# Substitutions in a nanobody against an anti-anti-sigma factor

The binder covers a largely helical surface of an anti-anti-sigma factor from Propionibacteriales, where nonpolar side chains and a tyrosine lie among arginines and glutamates. All structures and binding effects described here are model predictions, not experimental findings.

Target sequence: MRDVEVVDRGSHEIVVFLRGDIDDAMEHDLRAALREIALLEEINDLDRVVVDARDVTTMGRAGLCFLLNLERYGEGRFEVDLSALSRPALRALERSHWHHLPVEA

Starting nanobody (VHH): QVQLQESGGGLVQPGGSLRLSCAASGSITFALLVGWYRQAPGKQREPVAISNSGGGTYYAEPVKGRFTISRDNAQNKVYLQMNSLKPEDTAVYYCWLLDLGRFTRSWGQGTQVTVSS

Predicted starting complex, target first:
């Protein structure tokens, strides 16, 4: 299973669910999620985006780039909450030193 | 930087139609958002129609059902079809995009639309 879902919770908050194997096969879906978040921010001025990745079984480069892009986009716009990661997702972030990944697509 | 140039504005009678065109100097395939804003005299610039490139669209309430945004990625163009125009649609219309790489907004120079008897 692999899935990304953007849910508008109201009150200027969005939850992004990541589930299963977040690998390069998801590049299109992850880009689409970022585009949806950008549309919602443009229209509604978000305060927070929560990433719920508790059900992630693997986190590959596409998933890491999505998180980096989301953090970059959120600078000066909204808070990104990364407190709900699975152990595999957390380990992938730690191994990648993701703060050093390219910030451009 | 992507440069944007609008065309297709002008003077039109109420009930008429115009099609605005926006030519981009570079690829719009990687834009997060593309769209149209407008600014009437003495008012703030406001969104009119926005496309997220994946099929999601936003239309401001006053234009829903009358305006349609579309795009041609191969020619790097964005369009706004404006039907059933009203005097309150009178404004300068700006093409706009939000860039994926830098998350910055680029604006065109604007094209005047005037709806008057």
């Amino acid at each position: 299973m692999r899935d990304v879902e953007v849910v508008d919770r109201g009150s200027h908050e969005i939850v992004v669910f990541l589930r299963g194997d977040i690998d390069d096969a998801m590049e299109h879906d992850l880009r689409a999620a970022l585009r949806e978040i950008a549309l919602l921010e443009e229209i509604n001025d978000l305060d927070r985006v929560v990433v719920d990745a508790r059900d992630v079984t693997t986190m590959g480069r596409a998933g890491l780039c999505f998180l980096l892009n989301l953090e970059r986009y959120g600078e000066g716009r909204f808070e990104v909450d990364l407190s709900a990661l699975s152990r595999p997702a957390l380990r992938a972030l730690e191994r990648s030193h993701w703060h050093h990944l390219p910030v451009e697509a | 930087q992507v440069q944007l140039q609008e065309s297709g504005g002008g003077l039109v009678q109420p009930g008429g139609s115009l099609r605005l065109s926006c030519a981009a100097s570079g690829s719009i395939t990687f834009a997060l958002l593309v769209g149209w804003y407008r600014q009437a005299p003495g008012k703030q610039r406001e969104p009119v129609a926005i496309s997220n490139s994946g099929g999601g669209t936003y239309y401001a309430e006053p234009v829903k059902g009358r305006f349609t945004i579309s795009r041609d990625n191969a020619q790097n163009k964005v369009y706004l079809q404006m039907n059933s125009l009203k005097p309150e649609d009178t404004a300068v219309y700006y093409c706009w995009l939000l860039d994926l790489g830098r998350f910055t907004r680029s604006w065109g120079q604007g094209t005047q639309v005037t709806v008057s008897s």

Residues are numbered sequentially along each chain, without an antibody numbering scheme. Every substitution is in the binder, whose recognition loops are CDR1, CDR2 and CDR3. Each variant is made from, and compared with, the best design so far, called the working design.

## 1. p.Tyr58Met

Binder Tyr58, in CDR2, rests against target Ile43. Does binding get worse or better with p.Tyr58Met?

Much worse, the prediction says. The binder cannot be placed reliably, so its new contacts are unknown. A flexible methionine may be a poor substitute for the broad ring, and Tyr58 stays.

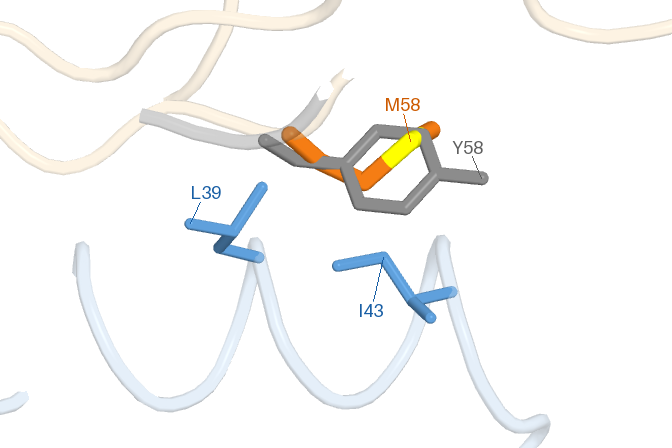
Close-up of p.Tyr58Met, with the old side chain gray, the new one orange, and target Leu39 and Ile43 blue. Each close-up shows one of several predicted models, with close polar atoms joined by dashes; some don't hold up in repeat predictions, and the text doesn't count them.

## 2. p.Tyr58Ser/p.Gly101Pro

Binder Tyr58 meets target Ile43, while Gly101 in CDR3 grazes target Arg72. Does p.Tyr58Ser/p.Gly101Pro compromise binding?

Yes, predicted binding is weaker, and the pair is dropped. No dependable pose emerges. Losing the ring or stiffening the loop with proline could each be responsible.

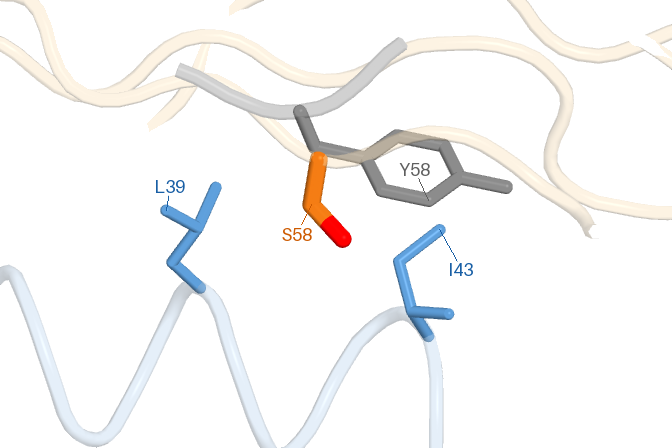
The p.Tyr58Ser substitution with target Leu39 and Ile43.

## 3. p.Gly54Ile

Binder Gly54, in CDR2, has no lasting contact with the target. If we introduce p.Gly54Ile, should we expect the binder to improve?

Yes, improvement is expected. Ile54 lies against target Ala32 and Arg35, although binder Ser53 loses its packing against that arginine. The added hydrocarbon probably covers nonpolar surface that glycine cannot reach. Ile54 joins the working design.

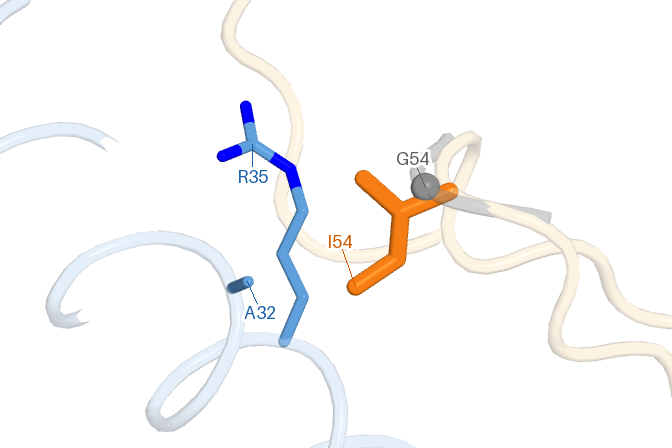
The p.Gly54Ile substitution with target Ala32 and Arg35.

## 4. p.Asn52Thr

Binder Asn52, in CDR2, sits against target Arg35. Does p.Asn52Thr cost us anything in binding?

Yes, a large loss is predicted, so Asn52 stays. Threonine still meets Arg35, leaving the loss unexplained by contacts. Its branch close to the backbone may suit this loop poorly.

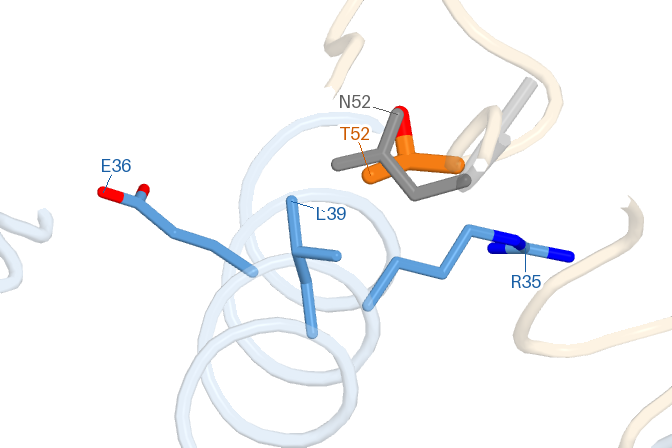
The p.Asn52Thr substitution with target Arg35, Glu36 and Leu39.

## 5. p.Leu32Gln

Binder Leu32, in CDR1, nestles against target Leu34 and Ala38. Is binding better or worse with p.Leu32Gln?

Far worse in the model, which finds no reliable placement. A polar amide is probably ill suited to these nonpolar partners, which cannot replace its hydrogen bonds to water. Leu32 is retained.

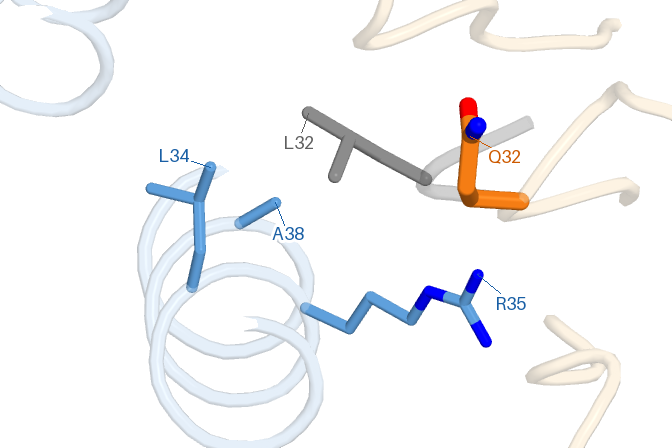
The p.Leu32Gln substitution with target Leu34, Arg35 and Ala38.

## 6. p.Ser53His

Binder Ser53, in CDR2, now only brushes target Arg35. Does p.Ser53His weaken binding?

No, predicted binding is about the same. Histidine finds no steady partner, though binder Ala31 gains a backbone hydrogen bond to target Arg35. The larger side chain seems to add little, and the working design keeps serine.

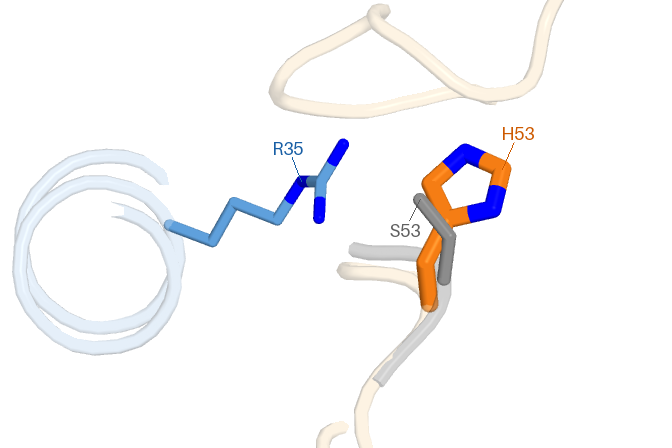
The p.Ser53His substitution with target Arg35.

## 7. p.Phe103Trp

Binder Phe103, in CDR3, lies against target Asn69, Arg72 and Tyr73 and has a backbone hydrogen bond to target Arg77. Should we expect an improvement from p.Phe103Trp?

No, expect a decline. Tryptophan keeps these contacts, and binder Ala31 gains a backbone hydrogen bond to target Arg35, so the contacts offer no explanation. The bigger ring may fit less comfortably. Phe103 stays.

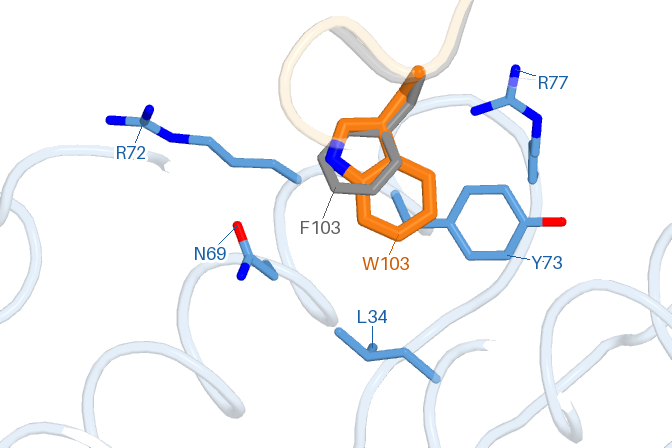
The p.Phe103Trp substitution with target Leu34, Asn69, Arg72, Tyr73 and Arg77.

## 8. p.Phe30Asp

Binder Phe30, in CDR1, makes glancing contact with target Arg35, Glu104 and Ala105. Does p.Phe30Asp cost any binding?

No, it gains predicted binding. Asp30 only skims target Arg31 and Arg35, without a salt bridge. A negative charge near these arginines may be more useful than a poorly buried aromatic ring. The working design now carries Asp30 and Ile54.

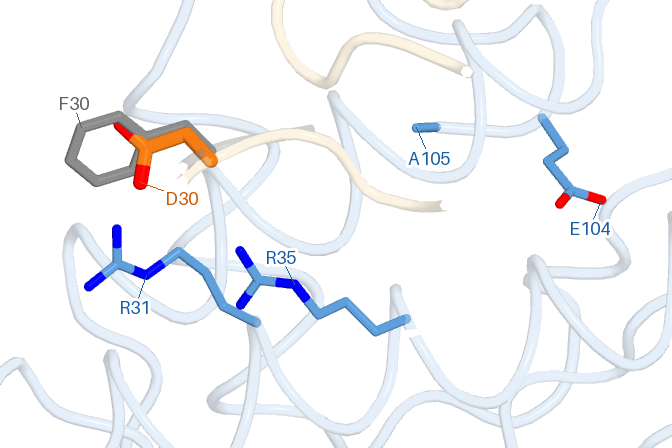
The p.Phe30Asp substitution with target Arg31, Arg35, Glu104 and Ala105.

## 9. p.Ile54Leu/p.Thr57Phe

In CDR2, binder Ile54 covers target Ala32 and Arg35, and binder Thr57 lightly touches target Leu39. Does binding get worse or better with p.Ile54Leu/p.Thr57Phe?

Much worse, by prediction, and neither is kept. Leucine meets the same partners, while phenylalanine still only grazes Leu39. The contacts do not account for the loss, and either change in shape could be responsible.

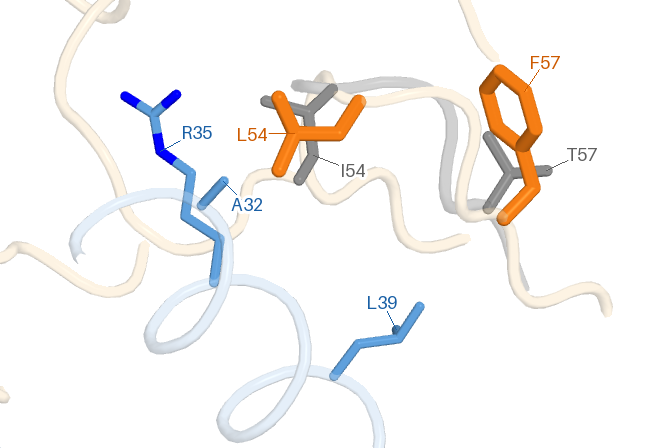
The p.Ile54Leu/p.Thr57Phe substitutions with target Ala32, Arg35 and Leu39.

## 10. p.Ile50Phe

Binder Ile50, in CDR2, presses against target Leu39. Does p.Ile50Phe compromise binding?

Yes, severely in the model. The ring meets target Glu42 instead. Binder Thr29 loses its backbone hydrogen bond to target Arg35, and binder Asn52 loses contact with target Leu39, although binder Ser53 gains a hydrogen bond to Arg35. The extra bulk probably disturbs a close fit, and Ile50 remains.

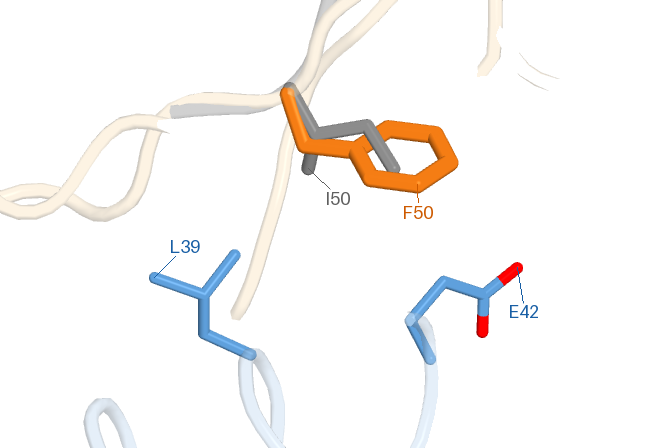
The p.Ile50Phe substitution with target Leu39 and Glu42.

## 11. p.Leu32Tyr/p.Asn52Thr

Binder Leu32 contacts target Leu34 and Ala38, while binder Asn52 now contacts target Arg35 and Leu39. If we introduce p.Leu32Tyr/p.Asn52Thr, should the binder improve?

No, expect a steep decline, with no trustworthy pose to inspect. Tyrosine may crowd the leucine's site, but threonine alone is already unfavorable in variant 4, so tyrosine's share is unknown. Both are discarded.

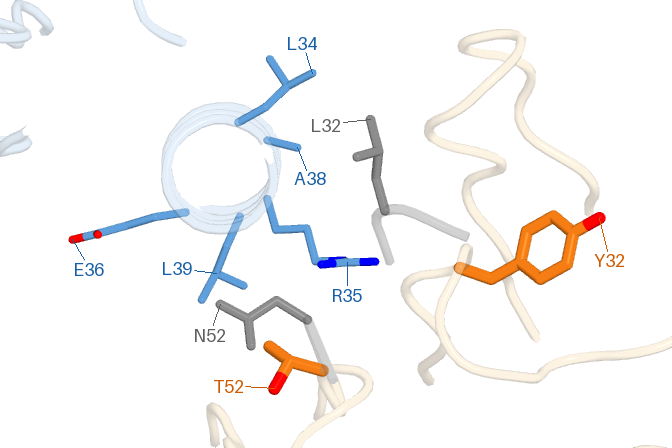
The p.Leu32Tyr/p.Asn52Thr substitutions with target Leu34, Arg35, Glu36, Ala38 and Leu39.

## 12. p.Asn52Thr

With Asp30 in the working design, binder Asn52 spans target Arg35 and Leu39. Does p.Asn52Thr cost us anything in this setting?

Yes, predicted binding again falls sharply. Threonine reaches only Arg35, and binder Ile54 loses its contact with that arginine. Asparagine may help hold this stretch of CDR2 in position, and it stays.

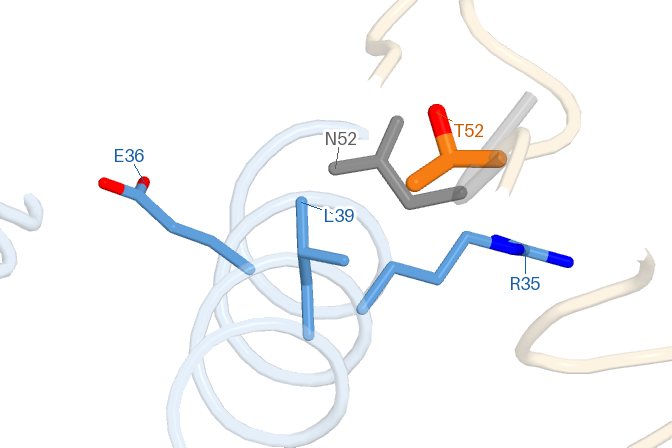
The p.Asn52Thr substitution with target Arg35, Glu36 and Leu39.

## 13. p.Asn52Glu/p.Leu98Lys

Binder Asn52 meets target Arg35 and Leu39, and Leu98 in CDR3 leans on target Tyr73. Is binding worse or better with p.Asn52Glu/p.Leu98Lys?

Far worse, as computed. Lys98 forms salt bridges with target Glu41 and Glu42 and both touches and hydrogen-bonds to Tyr73, but sits near the like charge of target Arg77. Glu52 keeps only Arg35. Binder Leu32 and Tyr58 gain target Tyr73 and Leu39, respectively, while binder Ile54 and Phe103 lose target Arg35 and Asn69.

Replacing the asparagine or introducing repulsion may outweigh the new salt bridges. Neither substitution is carried forward.

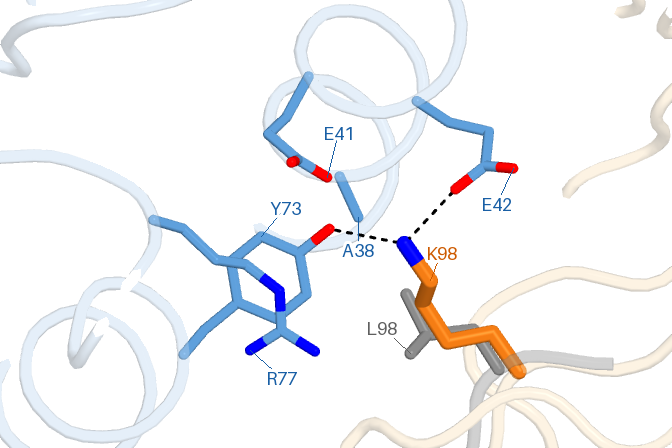
The p.Leu98Lys substitution with target Ala38, Glu41, Glu42, Tyr73 and Arg77.

## 14. p.Phe103Ser

Binder Phe103 covers target Asn69, Arg72 and Tyr73, with a backbone hydrogen bond to target Arg77. Does p.Phe103Ser impair binding?

Yes, the predicted loss is large. Serine barely reaches Arg72 and Arg77, though binder Leu32 picks up target Tyr73 and binder Leu100 picks up target Asn69. Together with the tryptophan result, this suggests a site suited to a ring of phenylalanine's size. Phe103 is kept.

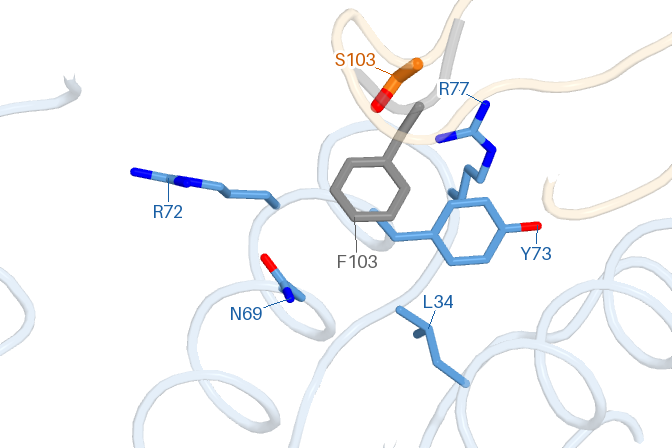
The p.Phe103Ser substitution with target Leu34, Asn69, Arg72, Tyr73 and Arg77.

## 15. p.Ala31Phe/p.Asn52Thr

Binder Ala31, in CDR1, brushes target Arg35, while binder Asn52 rests on target Arg35 and Leu39. Should we expect p.Ala31Phe/p.Asn52Thr to improve the binder?

No, a large decline is expected, and the pair is dropped. Target Arg35 gains a backbone hydrogen bond with binder Phe31 and a hydrogen bond with binder Ser53, but loses binder Ile54. Thr52 misses Leu39. These losses echo variant 12, so threonine may be enough to explain the outcome.

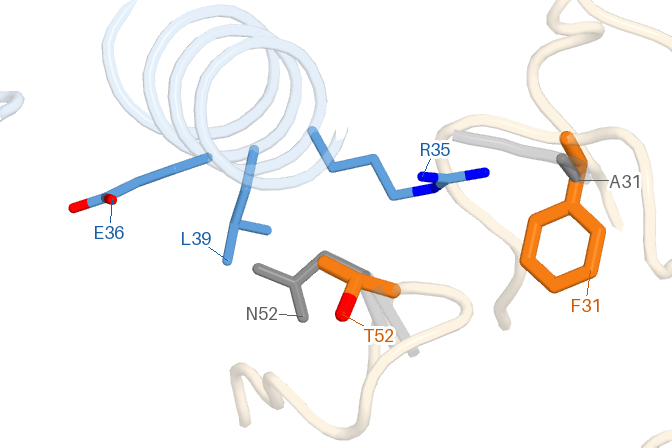
The p.Ala31Phe/p.Asn52Thr substitutions with target Arg35, Glu36 and Leu39.

## 16. p.Leu98Tyr

Binder Leu98 sits against target Tyr73. Does p.Leu98Tyr carry a cost in binding?

Yes, predicted binding drops, and the working design is unchanged. Tyr98 keeps the contact and binder Leu32 also reaches Tyr73, but binder Phe103 loses both Tyr73 and its backbone hydrogen bond to target Arg77. Target Arg35 gains a backbone hydrogen bond with binder Asn52 but comes near binder Arg71. Displacement of Phe103 or repulsion between the arginines may explain the drop.

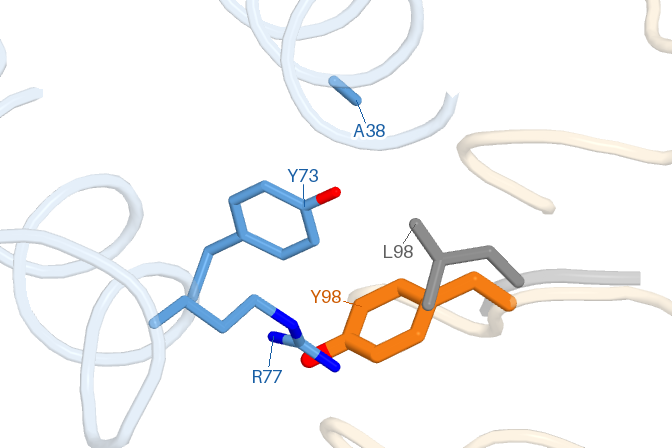
The p.Leu98Tyr substitution with target Ala38, Tyr73 and Arg77.

## 17. p.Ser53Asp/p.Leu98Tyr

Binder Ser53 now has no steady partner, and binder Leu98 touches target Tyr73. Does p.Ser53Asp/p.Leu98Tyr compromise binding?

No, it greatly strengthens predicted binding, and both are kept. Asp53 forms salt bridges with target Arg31 and Arg35, while Tyr98 rests on Tyr73. The pose shifts, so that binder Pro47, Tyr58 and Leu100 gain target Ile43, Leu39 and Arg31, respectively. Binder Leu32 and Leu33 lose target Ala38 and Leu39, and binder Thr29 loses its backbone hydrogen bond to Arg35.

Only Asp53 distinguishes this variant from variant 16, so its charge pairing probably drives the gain. Whether Tyr98 helps in the new pose is unknown, because Asp53 is not tested alone.

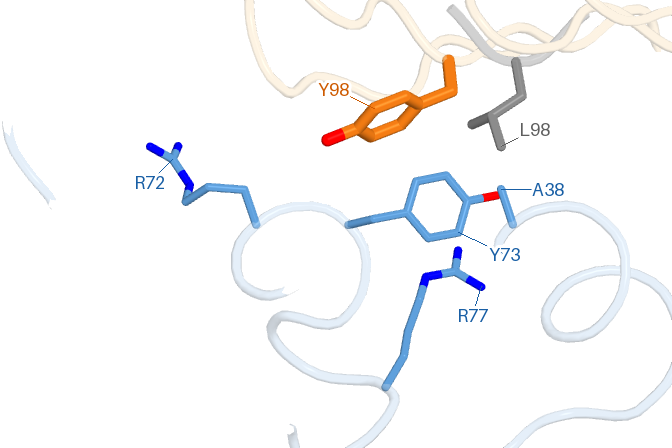
The p.Leu98Tyr substitution with target Ala38, Arg72, Tyr73 and Arg77.

## Which design comes out best?

The best is variant 17, which carries p.Phe30Asp/p.Ser53Asp/p.Gly54Ile/p.Leu98Tyr. It is predicted to bind far better than the starting nanobody, and its interface is modelled with confidence.

Final sequence: QVQLQESGGGLVQPGGSLRLSCAASGSITDALLVGWYRQAPGKQREPVAISNDIGGTYYAEPVKGRFTISRDNAQNKVYLQMNSLKPEDTAVYYCWLYDLGRFTRSWGQGTQVTVSS

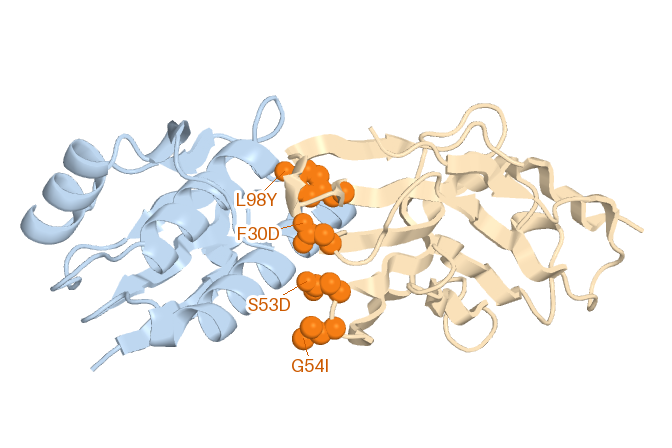
The whole final complex, with the target pale blue, the binder pale orange, and side chains that differ from the start as orange spheres.

## What does this target want from a binder?

The predictions favor negative charge facing target Arg31 and Arg35, supplied by aspartate at binder position 53 and, less directly, at 30. Nearby, they favor binder Asn52 and Ile54 against target Arg35.

Along the nonpolar surface, they favor binder Leu32 on target Leu34, binder Ile50 on target Leu39, and binder Tyr58 across target Leu39 and Ile43. Binder Phe103 covers target Leu68, Asn69 and Arg72 in the final model, and binder Tyr98 meets target Tyr73, though its advantage over leucine is unproven. Target Glu42 is held by a hydrogen bond from binder Tyr37, packing from binder Trp96 and a salt bridge from binder Arg105, none of which is varied here.

The predictions argue against threonine at binder position 52, glutamine at 32, phenylalanine at 50, methionine at 58, and either serine or tryptophan at 103. Overall, they favor adding complementary charge or packing at lightly engaged positions while preserving the side chains that already fit.